# Remodelling an antibody Fv against the chloroplast ATP synthase epsilon chain

## The starting interface

The target is the epsilon chain of chloroplast ATP synthase, the enzyme that makes ATP in photosynthesis. The binder is an antibody Fv. Its residues carry the prefix H: (heavy chain) or L: (light chain) and are numbered sequentially along each chain; residues without a prefix belong to the target. The complex structures and the outcomes are all computed, not measured, so whether any design really binds is unknown.

Target sequence: MTLNLYVLTPKRILWDSEVKEIILSTASGKIGVLPNHAPIFTGLDIGVLKIRLNDQWFTMTLMGGAARIVNNEITVVAHDGEKGSDIDPQEAQQTLEIAQDS

Starting design: VH: QVQLQQSGAELARPGASVKLSCKASGYTFTNDFISWVKQRTGQGLEWIGENFPGFDQIYHNEKFRGKATLTADKSSSTAYVQLSSLTSEDSAVYFCARAGIITYDVYWGQGTLVTVSA VL: DVLMTQTPLSLPVSLGDQASISCRSSQSVVNFSGKNYLEWYLQKPGQSPKLLIYKASNRASGVPDRFSGSGSGTDFTLKISRVEAEDLGVYYCFQSLDAPLTFGGGTKLEIK

Predicted complex (target, then binder):
């Protein structure tokens, strides 16, 4: 069983593949998503999206946004995103505030 | 079956505005993008922008800033493009298209001819 | 903006010929997941465009096997192994990775 993950920003499409699992950073905490997860539409905090392919994990940092999970389809619409998890939290917050003001 | 039904041809004078519609059926309107594409007679295709109603997101081609305004009405499953301050350069066929995020299905409306003449 | 350059602008053929159309993008159309966001469309006279190829090499539903797409990054090719009358029209490449999304200038496939 797999999930279909789509991650996009206003500028570009960041991710598009089948995945085994993801971990999202939401306002109420991190949530793990496996196949057949109950439907959810949630806001995202500035934080790491973790993506499991088979036995490998990839990470990207998202600058907030929203996620929709339904019928094993995950759509993430983020304000911005970068590959990896080593982002200065203060710089990430400042970047988000600039984007929201524009 | 997915269908995109576009509004009828428009004849307008320079300086006027027109609002074109694209009524979607056969899928959940909030699941996918609706894109708008311009084609002048005998010329190529030009992406105007797209709407993602499920996220209330609009993605614009800056070239059409101030010319084209994209909106959607979720209750009627209808996307709109409003063209303002019309000139002869706006005379074209305007297509809407539904692009599936996961299935990569693309369905096009039949196009709406806009003619701007004095 | 990503500029999409198609060659040739006009491609005269005889029925049964192989046809080859090139598309070059000014920037890579590959995202973080390694997918090429390059599509090919056919527009016949008086009709809406029809998707032929997505993600550079995947045939859309109902598209005959004589159509094939290849390439990656910035250089892409559409091939038609045996041109039929129904294949005549204008072919467009399209990048769907970065806004503004952009089409190539088109290649008219026509009878010699």
């Amino acid at each position: 069983m797999t999930l279909n993950l789509y991650v996009l920003t206003p500028k570009r499409i960041l991710w598009d593949s089948e995945v085994k699992e993801i971990i999202l950073s939401t306002a109420s905490g991190k949530i793990g998503v496996l196949p057949n997860h109950a439907p959810i539409f949630t806001g995202l905090d500035i934080g790491v999206l973790k993506i499991r392919l088979n036995d490998q994990w990839f990470t990207m940092t998202l600058m907030g946004g929203a996620a929709r999970i339904v019928n094993n389809e995950i759509t993430v619409v983020a304000h911005d995103g970068e590959k990896g998890s080593d982002i200065d939290p203060q710089e990430a917050q400042q970047t988000l505030e600039i984007a929201q003001d524009s | 079956q997915v269908q995109l039904q576009q509004s009828g041809a428009e004849l307008a004078r320079p300086g006027a505005s027109v609002k074109l519609s694209c009524k979607a059926s056969g899928y959940t309107f909030t699941n996918d993008f609706i894109s708008w594409v311009k084609q002048r007679t005998g010329q190529g295709l030009e992406w105007i922008g797209e709407n993602f109603p499920g996220f209330d997101q609009i993605y614009h081609n800056e070239k059409f800033r101030g010319k084209a305004t994209l909106t959607a009405d979720k209750s009627s499953s209808t996307a709109y493009v409003q063209l303002s301050s019309l000139t002869s350069e706006d005379s074209a066929v305007y297509f809407c298209a539904r692009a599936g995020i996961i299935t990569y299905d693309v369905y096009w409306g039949q196009g709406t001819l806009v003619t701007v003449s004095a | 903006d990503v500029l999409m350059t198609q060659t040739p602008l006009s491609l005269p053929v005889s029925l049964g010929d192989q046809a080859s159309i090139s598309c070059r993008s000014s920037q890579s159309v590959v995202n973080f997941s390694g997918k090429n966001y390059l599509e090919w469309y056919l527009q016949k006279p008086g009709q809406s465009p029809k998707l032929l190829i997505y993600k550079a090499s995947n045939r859309a539903s109902g598209v005959p096997d004589r159509f094939s797409g290849s390439g990656s990054g910035t250089d892409f090719t559409l091939k038609i192994s045996r041109v039929e009358a129904e294949d005549l029209g204008v072919y467009y490449c399209f990048q769907s990775l970065d806004a503004p999304l952009t089409f190539g200038g088109g290649t008219k496939l026509e009878i010699k």

The modelled antibody sits mainly on target strands. The light chain covers the stretch from K11 to D16. L:N31 and L:S33 hydrogen-bond through their side chains to the target backbone, L:F32 lies over L14 and W15, and L:K55 forms a salt bridge with D16. In the heavy chain, H:F55 fills a patch formed by F41, A66, A67, R68, T75 and V77, while H:Y59 and CDR-H3 cover L8, P10 and Y6. This design is the first template; a variant replaces it only if it is predicted to bind better.

## Light CDR1 at W15 and heavy CDR1 at R68

The first variant, L:S33P + L:Y37Q + L:D98S, is far inferior by the score, and the template stays. In the template, L:S33 touches W15 and hydrogen-bonds to the backbone of D16, L:Y37 contacts I13 and D16, and L:D98 sits near K11 and R12. The variant has no reliable predicted placement, so its new contacts cannot be read. Proline and glutamine remove a hydroxyl and an aromatic ring, which may contribute, but the three mutations cannot be separated.

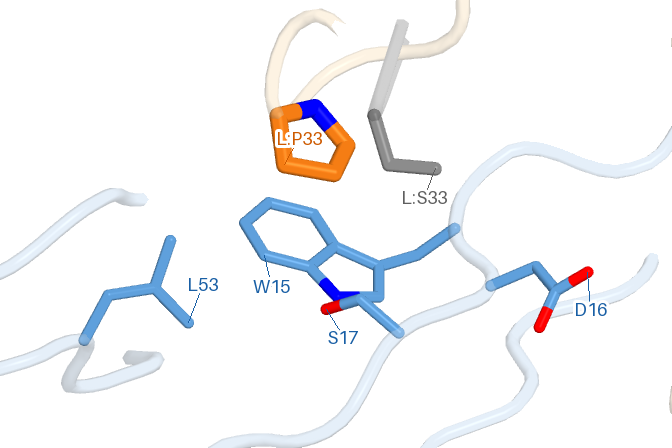
L:S33P in close-up, old side chain gray and new one orange, with target residues W15, D16, S17 and L53 in blue. Each close-up shows one of several predicted models, with close polar atoms joined by dashes; the description keeps to bonds found in a majority of the models.

L:F32V is a poorer predicted binder than the template, which is kept. Phenylalanine shares a backbone hydrogen bond with L14 and spreads over L14, W15, E82 and K83. Valine keeps only W15, and the neighbouring L:N31 loses its contacts with I13 and L14. The likely reason is size: valine is too small to cover the same surface.

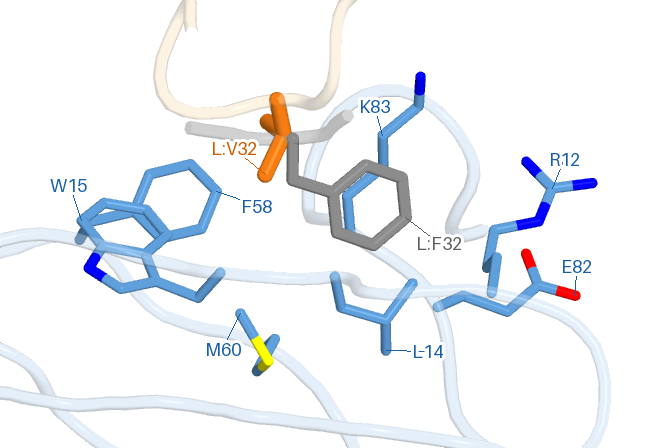
L:F32V with target residues R12, L14, W15, F58, M60, E82 and K83.

H:N31F + L:S33V is a far poorer predicted binder, so the template does not change. H:N31 meets R68 through its own backbone, and L:S33 holds the D16 backbone through its side chain. The variant's placement is too uncertain to show what replaces them. Valine cannot make the serine's hydrogen bond, which may be part of the problem, though the phenylalanine is not ruled out.

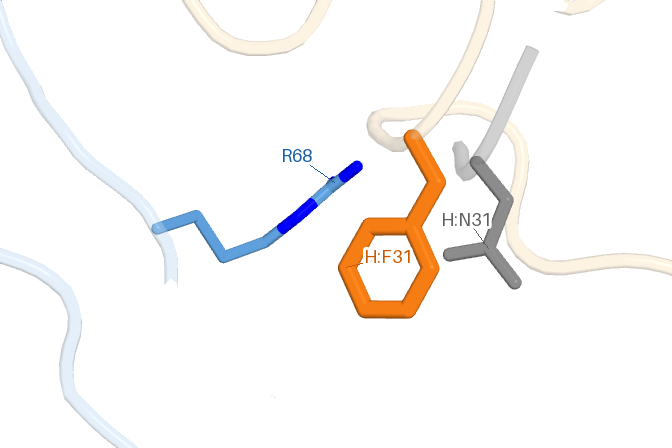
H:N31F beside target residue R68.

H:N31E scores about level with the template and is not carried forward. The backbone hydrogen bond to R68 disappears, and glutamate makes only slight contact with that arginine. Opposite charges might have been expected to pair here, but the model shows no salt bridge. Contacts by H:I102 with N4 and by L:N31 with L14 are also lost, and the contacts do not explain why the score holds.

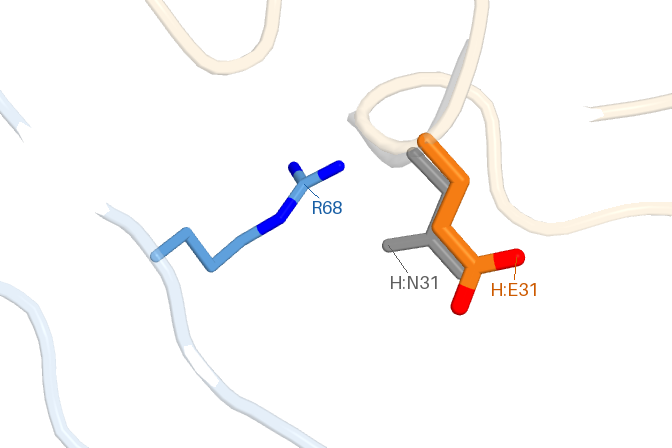
H:N31E beside target residue R68.

H:Y59L + H:Y104I + L:S33Y is far inferior by the score, leaving the template in place. H:Y59 rests on L8 and P10, H:Y104 only grazes D16, and L:S33 occupies the spot by W15 and D16. No dependable placement is predicted for the variant. Tyrosine is much bulkier than serine and may crowd that spot, but the heavy-chain mutations could also be responsible.

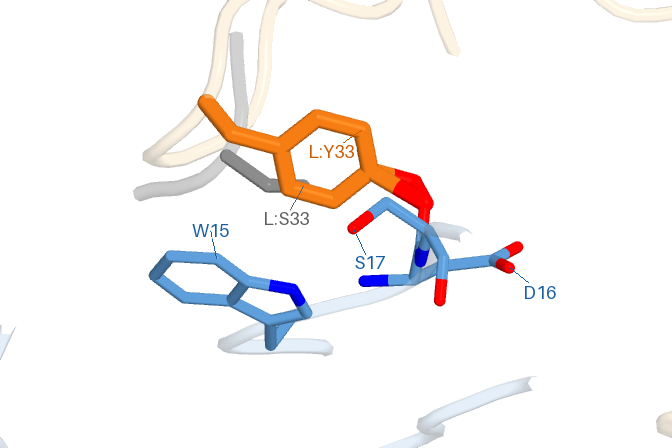
L:S33Y with target residues W15, D16 and S17.

## Heavy CDR2 and CDR3 over Y6, L8 and V77

H:I101F + L:L97E is on a par with the template by the score and is not adopted. H:F101 keeps contact with Y6, reaches L8 and adds a backbone hydrogen bond to Y6. L:E97 keeps the backbone pairing with I13 and forms a salt bridge with R12, as its negative charge allows, but gives up leucine's packing against I13. H:Y59 also leaves L8. These gains and losses may offset one another.

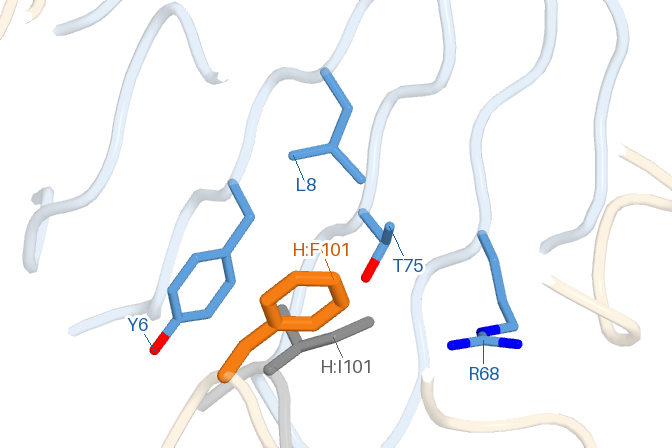
H:I101F with target residues Y6, L8, R68 and T75.

H:F52L makes no real difference to predicted binding, and the template stands. Phenylalanine lies against T75 and V77, whereas the smaller leucine only brushes V77. On the light chain, L:D98 gains contact with R12. That distant gain may compensate for the thinner contact at position 52.

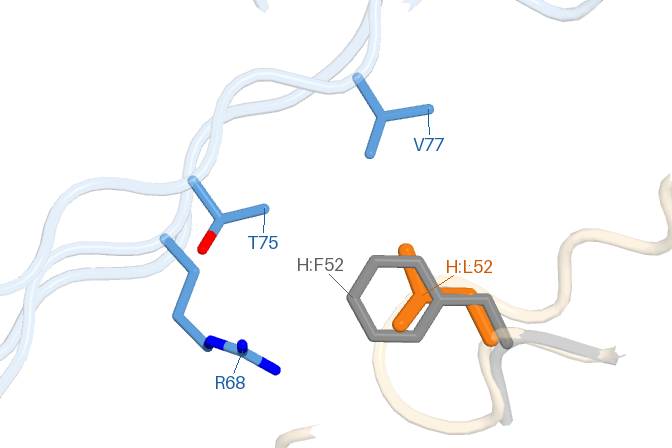
H:F52L with target residues R68, T75 and V77.

H:Y59F + H:Y104N + L:A99G also matches the template by the score and is set aside. H:F59 shifts from L8 to T9 while staying on P10, and H:N104 has no lasting target contact. L:G99 keeps its paired backbone hydrogen bond with K11 but loses a second one. Phenylalanine retains tyrosine's ring, which may be why contact with P10 survives.

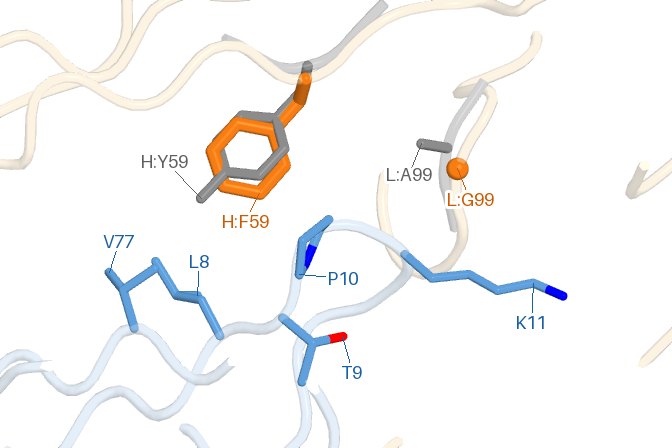
H:Y59F and L:A99G with target residues L8, T9, P10, K11 and V77.

## The light chain from K11 to W15

L:S33K is inferior by the score, and the template is retained. Lysine still lies against W15 and reaches S17, but serine's hydrogen bond to the D16 backbone is gone. L:N31 turns to D16 and releases the backbones of I13 and L14. The loss of these backbone hydrogen bonds probably outweighs the longer side chain's extra reach.

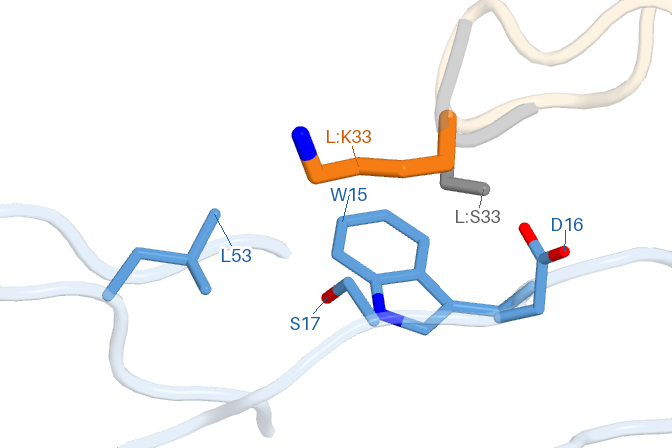
L:S33K with target residues W15, D16, S17 and L53.

L:L97Y is a better predicted binder and becomes the new template. Leucine lies against I13 and pairs with its backbone. Tyrosine keeps both contacts and adds R12, while L:D98 now forms a salt bridge with K11. L:N31 loses its hydrogen bonds to I13 and L14, so the change is not all gain. The larger aromatic side chain probably helps by covering R12 as well as I13.

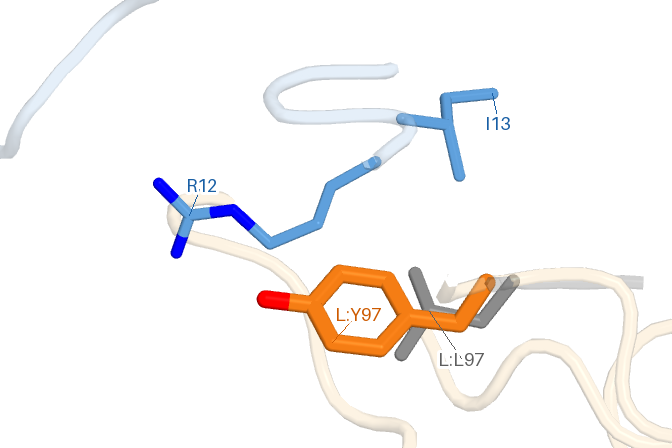
L:L97Y with target residues R12 and I13.

L:S33G, tested on this new template, is a poorer predicted binder and is not kept. Serine's contact with W15 and its hydrogen bond to the D16 backbone give way to faint contact with L14 and W15. Glycine has no side chain to make that hydrogen bond, the likeliest reason for the drop.

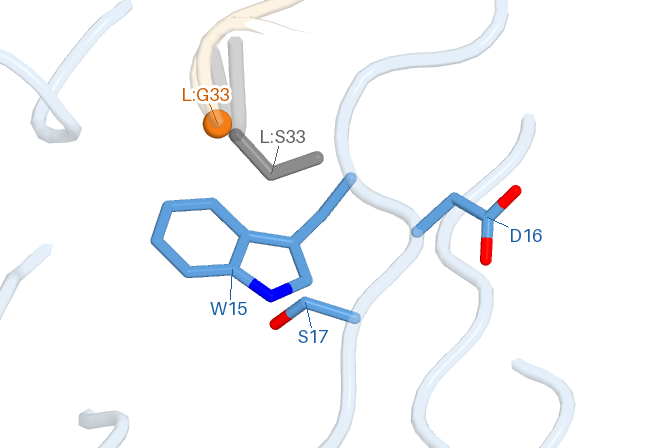
L:S33G with target residues W15, D16 and S17.

H:I101L + L:S33G + L:D98Y is likewise inferior by the score, and the template holds. H:L101 stays on Y6 and adds a backbone hydrogen bond to it. L:G33 again has little to offer W15, and L:Y98 lies against R12 but loses aspartate's salt bridge with K11. Since L:S33G alone is already unfavorable, it may account for much of the result; the other two mutations remain unresolved.

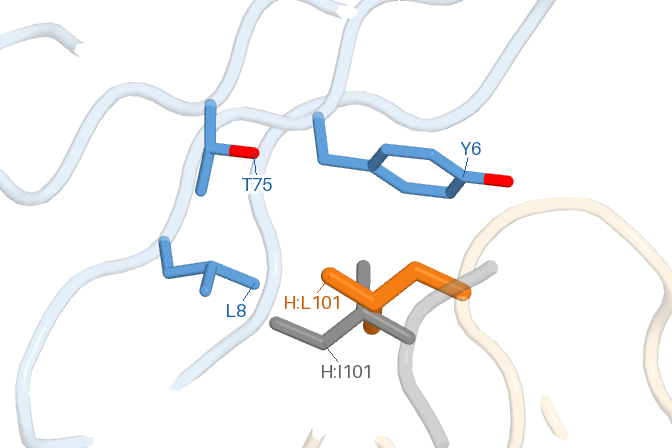
H:I101L with target residues Y6, L8 and T75.

L:N31Y + L:S96G is a far poorer predicted binder, so the template remains. L:N31 rests on L14, and L:S96 lies close to I13 without firm contact. The variant's placement cannot be trusted. Tyrosine's bulk may not fit where asparagine sits, but the data do not separate it from the glycine.

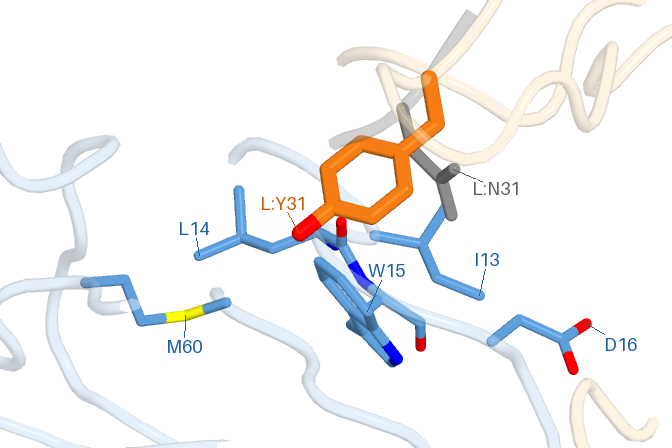
L:N31Y laid onto the earlier design's pose, with target residues I13, L14, W15, D16 and M60.

## Around L14, D16 and P10

L:F32L + L:Y37F is superior by the score and becomes the template. L:L32 keeps the backbone pairing with L14 and the contacts with L14 and W15, exchanging M60, E82 and K83 for F58. L:F37 stays on I13 and D16 without tyrosine's hydrogen bond to D16. L:N31 regains the I13 backbone, and L:D98 adds a salt bridge with R12. Both new side chains are hydrophobic and keep the central contacts, which may be why they are tolerated; neither can be credited alone.

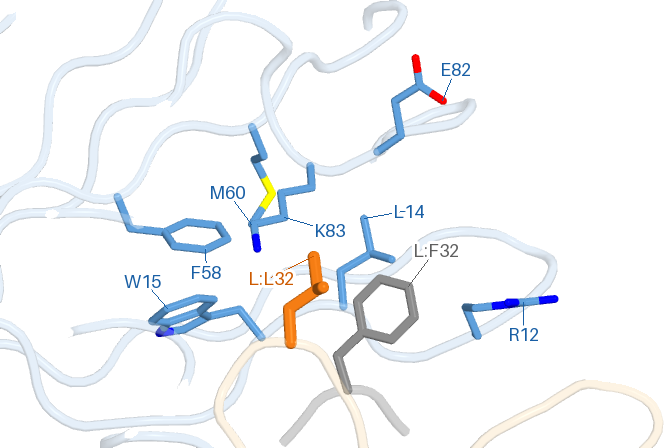
L:F32L with target residues R12, L14, W15, F58, M60, E82 and K83.

H:F52V + H:F55L + L:N31K is far inferior by the score and leaves the template untouched. H:F52 covers L8, T75 and V77, H:F55 fills the patch from F41 to V77, and L:N31 holds I13 and L14. The variant yields no trustworthy placement. Losing two aromatic rings from a largely hydrophobic patch may be costly, but the lysine is an equally open suspect.

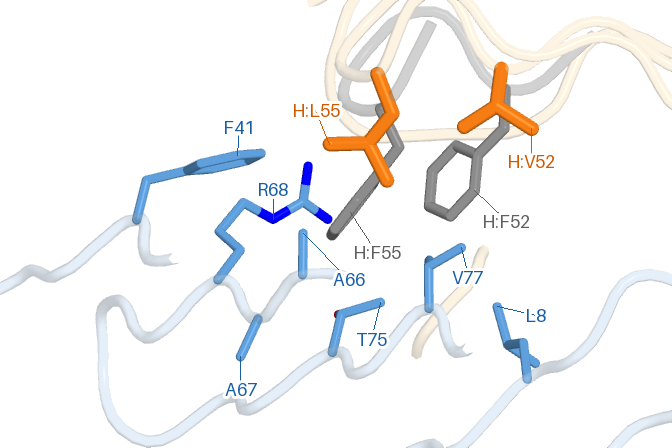
H:F52V and H:F55L laid onto the earlier design's pose, with target residues L8, F41, A66, A67, R68, T75 and V77.

H:Y59I + H:I101L + H:I102G is a better predicted binder and is carried forward. H:I59 still rests on P10. H:L101 moves from Y6 to R12, and H:G102 gives up isoleucine's contact with E73 for slight contact with I13 and D16. L:N31 recovers its hydrogen bond to the L14 backbone. Glycine's small size may let CDR-H3 settle differently, but the three mutations share the credit.

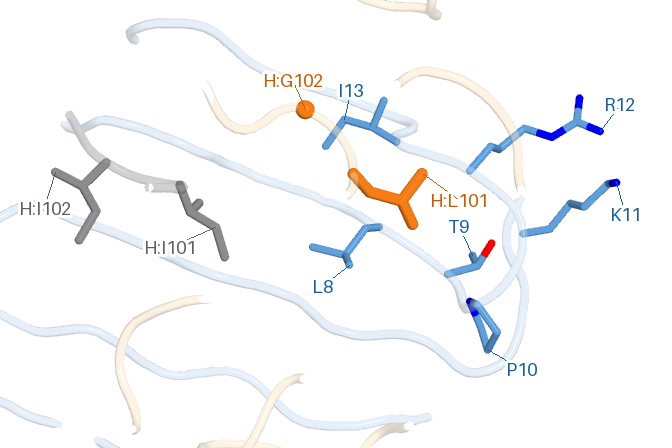
H:I101L and H:I102G, with the old binder laid onto the new pose, and target residues L8, T9, P10, K11, R12 and I13.

L:N31K + L:F37L is a far poorer predicted binder, and the template is unchanged. L:N31 hydrogen-bonds to the backbones of I13 and L14, while L:F37 lies against I13 and D16. The variant has no reliable placement. Leucine lacks phenylalanine's aromatic ring, and lysine is longer and charged; either difference could matter.

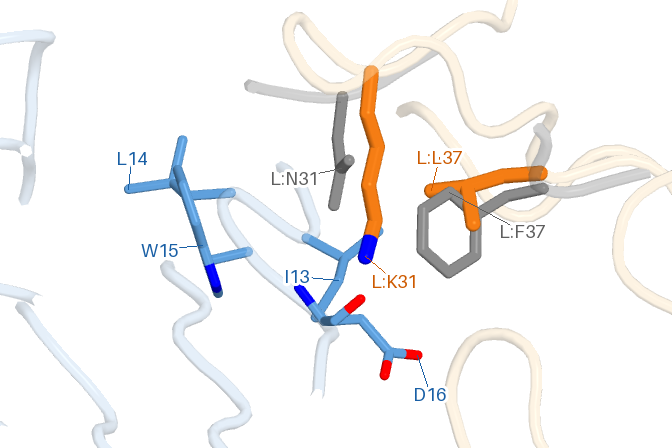
L:N31K and L:F37L laid onto the earlier design's pose, with target residues I13, L14, W15 and D16.

## The complete design

The overall best design carries L:F32L, L:Y37F, L:L97Y, H:Y59I, H:I101L and H:I102G. It is a far better predicted binder than the starting design, and its modelled interface is confident.

Final design: VH: QVQLQQSGAELARPGASVKLSCKASGYTFTNDFISWVKQRTGQGLEWIGENFPGFDQIIHNEKFRGKATLTADKSSSTAYVQLSSLTSEDSAVYFCARAGLGTYDVYWGQGTLVTVSA VL: DVLMTQTPLSLPVSLGDQASISCRSSQSVVNLSGKNFLEWYLQKPGQSPKLLIYKASNRASGVPDRFSGSGSGTDFTLKISRVEAEDLGVYYCFQSYDAPLTFGGGTKLEIK

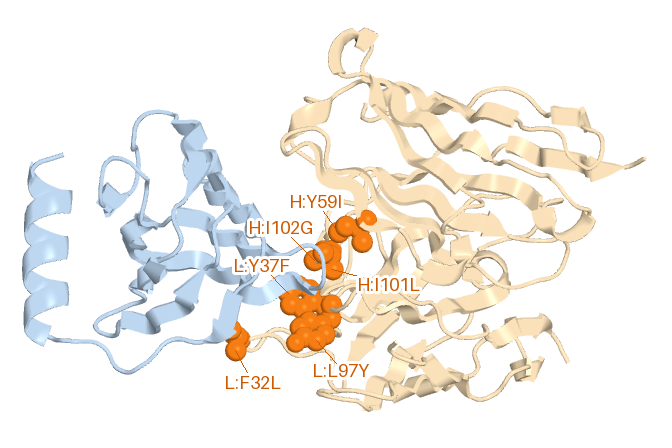
The whole final complex, target pale blue and binder pale orange, with the side chains that differ from the start as orange spheres.

## What this target wants from a binder

The predictions favor a light chain that holds the K11 to D16 stretch closely. L:33 wants a small side chain that can hydrogen-bond to the D16 backbone: serine outscores lysine and glycine in single mutations, and the combinations with proline, valine or tyrosine also fail. L:97 favors tyrosine, which covers R12 and I13. L:32 needs enough hydrophobic size to hold L14 and W15; valine falls short, while leucine succeeds alongside L:Y37F.

Other lessons are less certain. Asparagine at L:31 seems worth keeping, since every variant that replaces it scores far worse, always with another mutation present. An aromatic residue looks suitable at L:37, where phenylalanine appears in a success and glutamine and leucine in failures. Aspartate at L:98 suits the positive charges of K11 and R12, though its replacements were never tested alone.

On the heavy chain, keeping H:F55 over the F41 to V77 patch is prudent, though its one replacement came in a group. H:52 tolerates leucine. H:59 can be hydrophobic against P10, but leucine there appears in a failed combination. In CDR-H3, leucine at H:101 with glycine at H:102 is favored only as part of a group. Above all, the predictions advise against trading the light chain's backbone hydrogen bonds for bulk or charge.